Researcher: A tryptophan on a strand near the N terminus marks this site on a RelE/StbE family addiction module toxin from Parabacteroides. The binder is a nanobody, numbered sequentially rather than by an antibody scheme.

Target: MAKGRQIKWTENPLAEANEIFDFYKKRNGNSRYSKFLRKEINETLKLVATQPTIGYPTEYPHIRHALVIPKYSIYYHYSDDLITVLVLWDNRRNPARLAYTLRNQDSQYLNEPTVPYEKQTSSTNVKE

Starting nanobody: EVQLLESGGGLVQPGGSLRLSCAASGRSISDFRMGWFRQAPGKGREFVATISRSGVNIYYGDSVKGRFTISRDNSKNTAYLQMNSLRAEDTAVYYCAAIDVGDDVDYDGRPEVYWGQGTQVTVSS

Computed backbone of the complex, before any changes:
Amino acid sequence: MAKGRQIKWTENPLAEANEIFDFYKKRNGNSRYSKFLRKEINETLKLVATQPTIGYPTEYPHIRHALVIPKYSIYYHYSDDLITVLVLWDNRRNPARLAYTLRNQDSQYLNEPTVPYEKQTSSTNVKE
Amino acid sequence: EVQLLESGGGLVQPGGSLRLSCAASGRSISDFRMGWFRQAPGKGREFVATISRSGVNIYYGDSVKGRFTISRDNSKNTAYLQMNSLRAEDTAVYYCAAIDVGDDVDYDGRPEVYWGQGTQVTVSS
């Protein structure tokens, strides 16, 4: 049976996720929507950790994206043992900004289609 | 800690329909994202369909879009796969999966996945 991959967040999407959660908490005066959004992100990540090819391809061989809710998508890199969250994307924003954001990711995510290996990166833990 | 039992497989002619069920015991499926996978002889496991705990987020494999419908009934602790317009290439063992999502975000973790034993679907004249 297939195992789920480990999930890691890079610094930028982690910071953006926390800013989005804080925005909705302030706007709404409570945490209900932020909790909902966190649950949907978690569901999507655990799904693609199990089967990364459920997501839609990008021009980069091992970067795919999946819909969290209509408003937000995640862009992730996958390897045999790891899902790395690269971008938490607001689907209403200009697609040229997304292309720029992806093009400026660490080269290990853009250029490594054929030689899978576990690469040790700096640990970044997302606060709950 | 959750046990999954698939049923509803069998022999069907091309163009026919089948409905698969995945009955869960031990835990409520309300905690799980549910999915269906299949494996044909000599091939790797193929993603078929998945449905979130809320029922709002649904994905289908490209080969089954428009023909298959996944659903869940948390009150019966059961997930379903309605398969219409069946083709010979749909012949496979179909497996139910439960992905333990939990209520907390695990930003540096690994999901647990529970699998059923599978049910055979054969599409033949």

How do they meet?

Modeller: Every structure and binding effect here is computed, not measured. The binder's CDR3 reaches from the target's Trp9 strand to the helix carrying Asn42, Glu43 and Leu47, which CDR1 and CDR2 also contact.

Researcher: What does the replacement S52R in CDR2 do?

Modeller: Computed binding goes down sharply. Ser52 only grazes the target's Glu43, and the arginine variant has no reliable pose. A long side chain may not fit there.

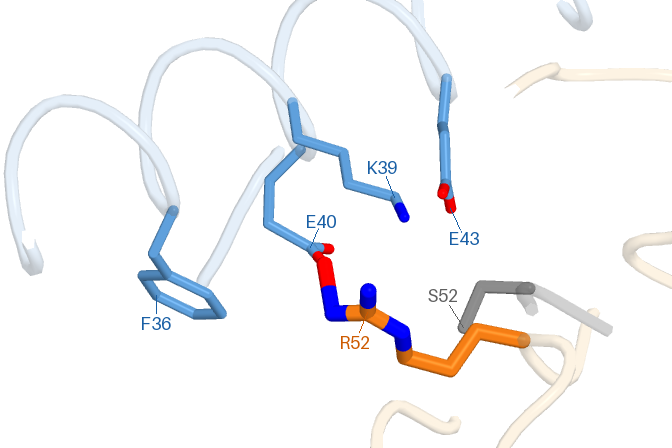
S52R near target Lys39, Glu40 and Glu43, with the old side chain gray, the new one orange and target residues blue. Throughout, dashed lines are the polar contacts of just the one model drawn; only those that persist from model to model count as bonds in the text.

Researcher: And P111E, in CDR3?

Modeller: It sends computed binding far down. Pro111 rests against the target's Gly4, Lys46 and Ala49. With glutamate the binder cannot be placed confidently, so a need for proline's compact ring is only an inference. The starting design remains the baseline.

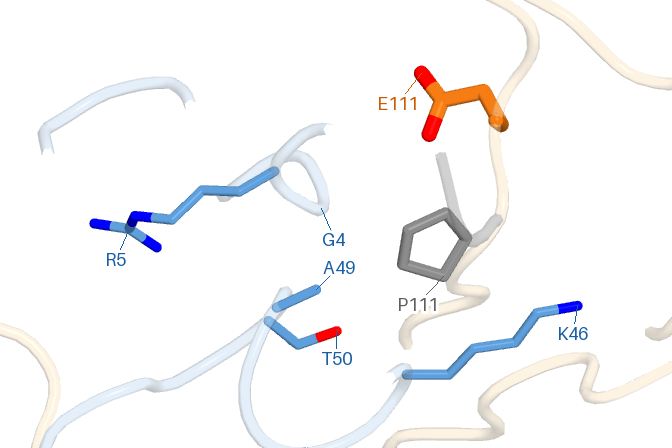
P111E laid onto the earlier pose, near target Gly4, Lys46 and Ala49.

Researcher: What about Y107F, in the same loop?

Modeller: Computed binding goes up greatly, and this becomes the baseline. Tyrosine contacts the target's Trp9. In a shifted pose, phenylalanine also reaches Phe21, Arg38, Ile41, Asn42 and Leu45. Shedding the hydroxyl probably lets the ring settle into this largely hydrophobic patch, where burying a polar group is costly.

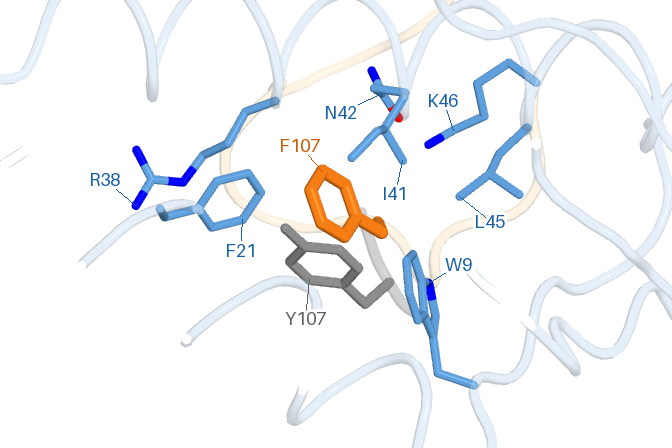
Y107F with target Trp9, Phe21, Ile41 and Leu45.

Researcher: How does S52D fare on that baseline?

Modeller: Computed binding goes a long way down. Serine's slight contact with target Glu43 gives way to an uncertain pose. Aspartate could repel that glutamate, but since arginine also fails, the position may need something small and neutral.

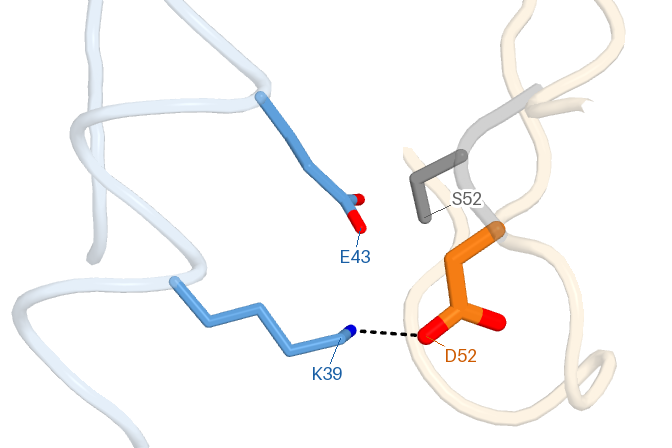
S52D beside target Lys39 and Glu43.

Researcher: What happens with D104S in CDR3?

Modeller: Computed binding goes down, so aspartate stays. Both side chains lie against the target's Lys39, but serine gives up the hydrogen bond to Asn42, perhaps because it is too short.

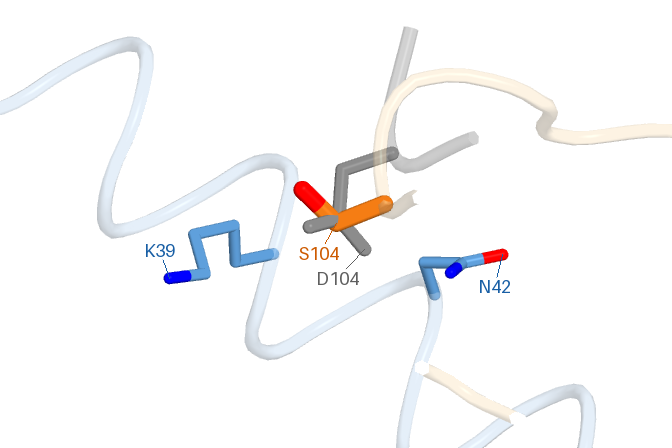
D104S beside target Lys39 and Asn42.

Researcher: And R110N, further along CDR3?

Modeller: This round takes computed binding steeply down. Asparagine keeps the hydrogen bond to the backbone of target Gly4, but loses arginine's salt bridge to Asp81 and its contact with Arg5 and Gln6. The pose shifts too. Both reach and positive charge seem useful here.

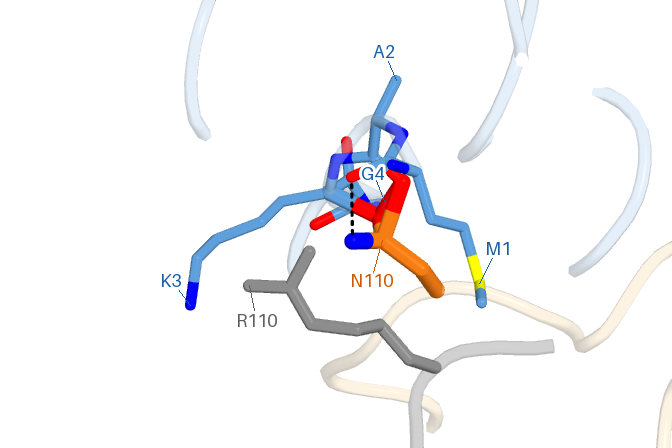
R110N near target Met1, Ala2, Lys3 and Gly4, with the old binder laid onto the new pose.

Researcher: What does F107T do?

Modeller: Computed binding goes down heavily. The pose moves, and of phenylalanine's target partners, threonine retains only Trp9. Together with the tyrosine result, this suggests the patch prefers a side chain that is both large and nonpolar.

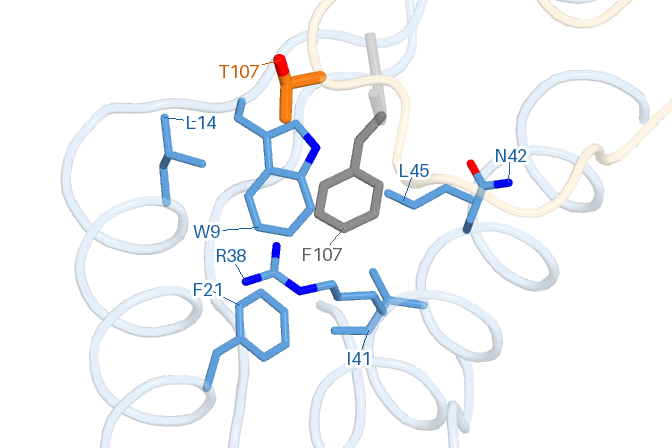
F107T with target Trp9, Leu14, Phe21 and Ile41.

Researcher: How about G102F, also in CDR3?

Modeller: Computed binding is about level, so the baseline keeps glycine. Gly102 just brushes the target's Asn42, and phenylalanine finds no lasting partner, while contacts elsewhere come and go. A ring apparently adds little without a surface to cover.

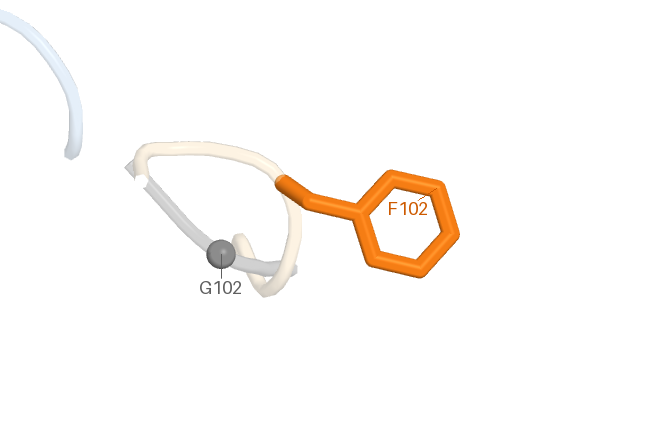
G102F with the old binder laid onto the new pose and no target residue close enough to draw.

Researcher: What does S52R do with Phe107 present?

Modeller: Again computed binding goes far down. Where serine hardly meets the target, arginine now forms salt bridges with Glu40 and Glu43. However, the binder's Arg53 stops packing against target Lys39 and Glu43, and its Asp104 loses the hydrogen bond to target Asn42. Crowding a neighbour may cost more than the new bridges return.

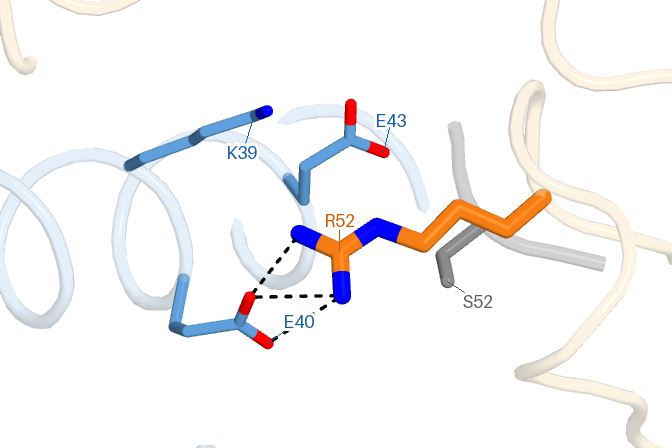
S52R with target Lys39, Glu40 and Glu43.

Researcher: And the CDR3 replacement D108N?

Modeller: It leaves computed binding essentially unchanged and is not kept. Aspartate skims the target's Gln6 and Ile7, while asparagine makes a backbone hydrogen bond to Gln6. The charge here seems to matter little.

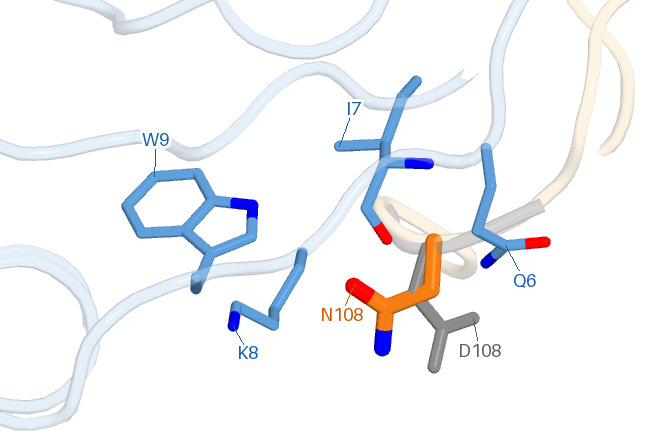
D108N beside target Gln6, Ile7, Lys8 and Trp9.

Researcher: What comes of P111S?

Modeller: Computed binding goes down sharply. Proline sits against target Gly4, Lys46 and Ala49, with a main-chain hydrogen bond to Gly4. Serine, like glutamate, yields no dependable pose, possibly because proline's rigidity shapes the loop.

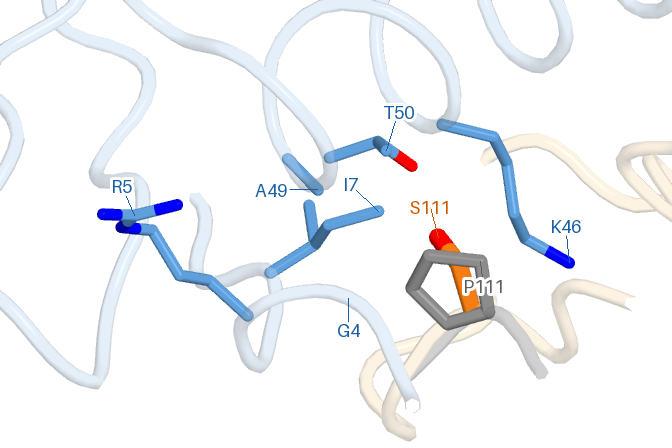
P111S near target Gly4, Lys46, Ala49 and Thr50.

Researcher: What about D106F in CDR3?

Modeller: Computed binding goes up, and D106F joins Y107F in the baseline. Aspartate has only glancing contact with target Asn42 and Lys46, whereas phenylalanine lies against Trp9, Leu14, Ala17 and Asn18. Covering that mostly nonpolar surface plausibly explains the gain, though the pose shifts and other contacts change too.

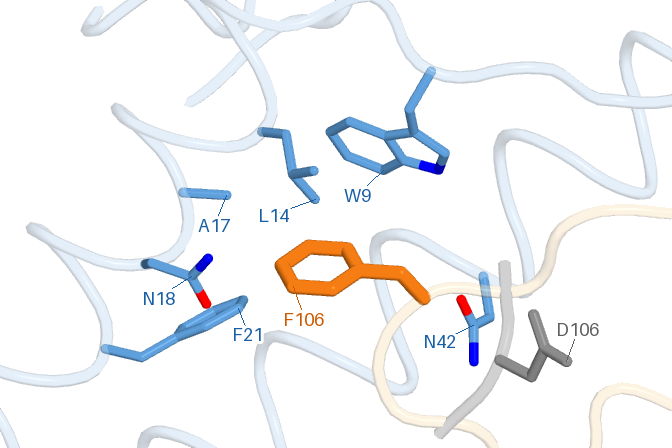
D106F with target Trp9, Leu14, Ala17 and Asn18.

Researcher: And P111S on this baseline?

Modeller: Computed binding goes far down here too. In a shifted pose, serine keeps proline's contacts with target Gly4 and Ala49, and hydrogen bonds to Thr50 and the backbones of Gly4, Arg5 and Lys46. Those bonds don't explain the drop. Lost rigidity might, as might the broken salt bridge between binder Arg53 and target Glu40.

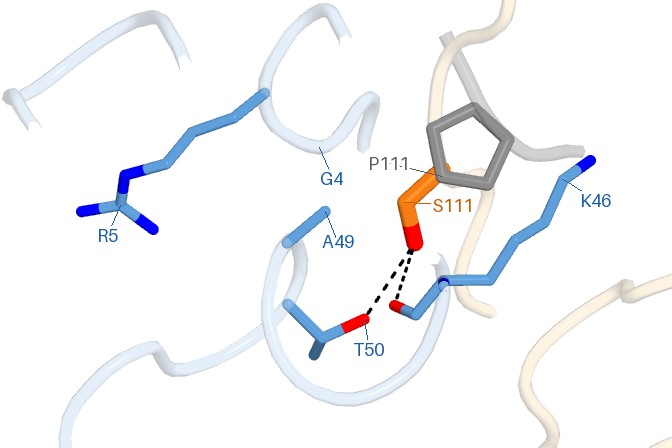
P111S with target Gly4, Arg5, Lys46, Ala49 and Thr50.

Researcher: How does G109R, nearby in CDR3, turn out?

Modeller: It brings computed binding down a great deal. Either residue pairs its backbone with that of target Ile7, so the local contact gives no explanation. The pose shifts, separating binder Val105 from target Arg38 and binder Phe106 from target Asn18. Glycine may permit a loop shape that arginine disfavors.

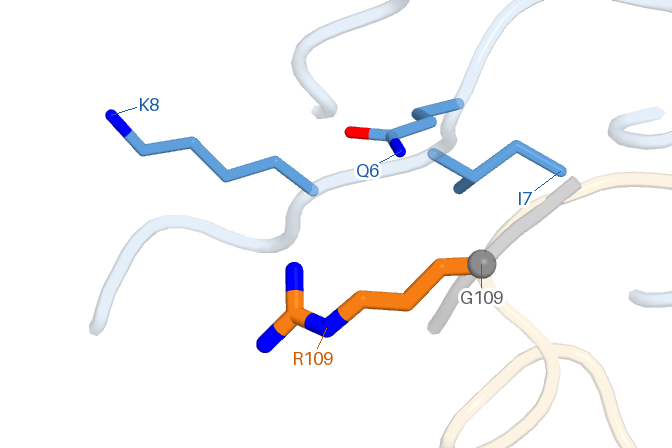
G109R beside target Gln6, Ile7 and Lys8.

Researcher: What about T50W in the binder's CDR2?

Modeller: Computed binding goes down steeply. Threonine leans on the target's Leu47, and the tryptophan variant has no trustworthy pose. Its bulky rings probably lack room.

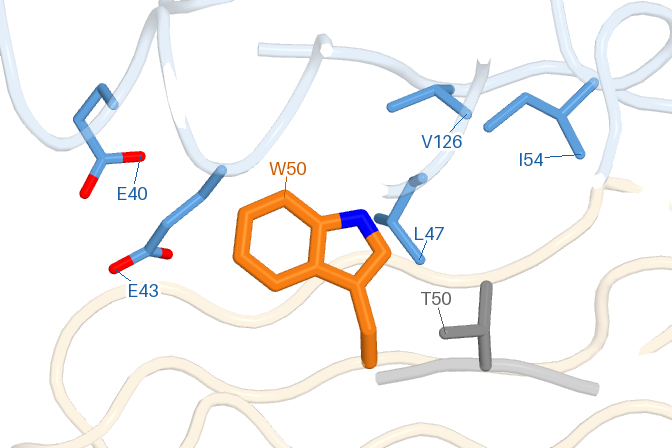
T50W near target Glu43, Leu47 and Ile54.

Researcher: And R53E, in the same loop?

Modeller: This round sends computed binding far down. Although close to the target's positive Lys39, Arg53 forms salt bridges with Glu40 and Glu43. Glutamate gives no credible pose, presumably because those acids repel it.

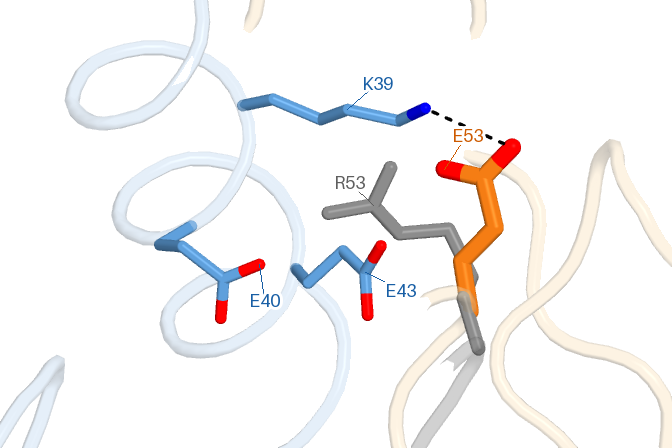
R53E near target Lys39, Glu40 and Glu43.

Researcher: Which design is best overall?

Modeller: The one carrying Y107F and D106F, with computed binding far above the start and a confidently predicted interface: EVQLLESGGGLVQPGGSLRLSCAASGRSISDFRMGWFRQAPGKGREFVATISRSGVNIYYGDSVKGRFTISRDNSKNTAYLQMNSLRAEDTAVYYCAAIDVGDDVFFDGRPEVYWGQGTQVTVSS

In this design Phe106 covers target Trp9, while Phe107 has moved against target Ile7 and Lys46.

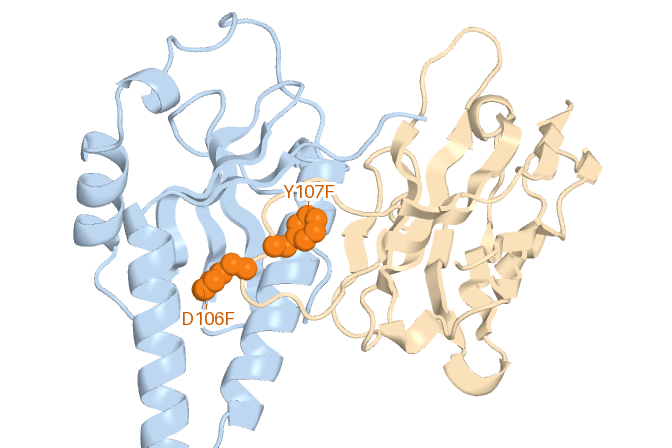
The final complex, with the target pale blue, the binder pale orange, and the D106F and Y107F side chains as orange spheres.

Researcher: So what does this target want from a binder?

Modeller: The predictions favor nonpolar aromatic rings at binder positions 106 and 107, on and around the target's Trp9. They favor arginine at 53 for target Glu40 and Glu43, arginine at 110 for target Asp81, and aspartate over serine at 104, beside target Lys39 and Asn42. The binder's Gly109 and Pro111 are best kept, probably for loop shape, as are its small Thr50 and Ser52.

They disfavor bulk at binder position 50, charge at 52, an acid at 53 and polar side chains at 107. Extra salt bridges or hydrogen bonds need not raise computed binding when existing contacts are lost along the way.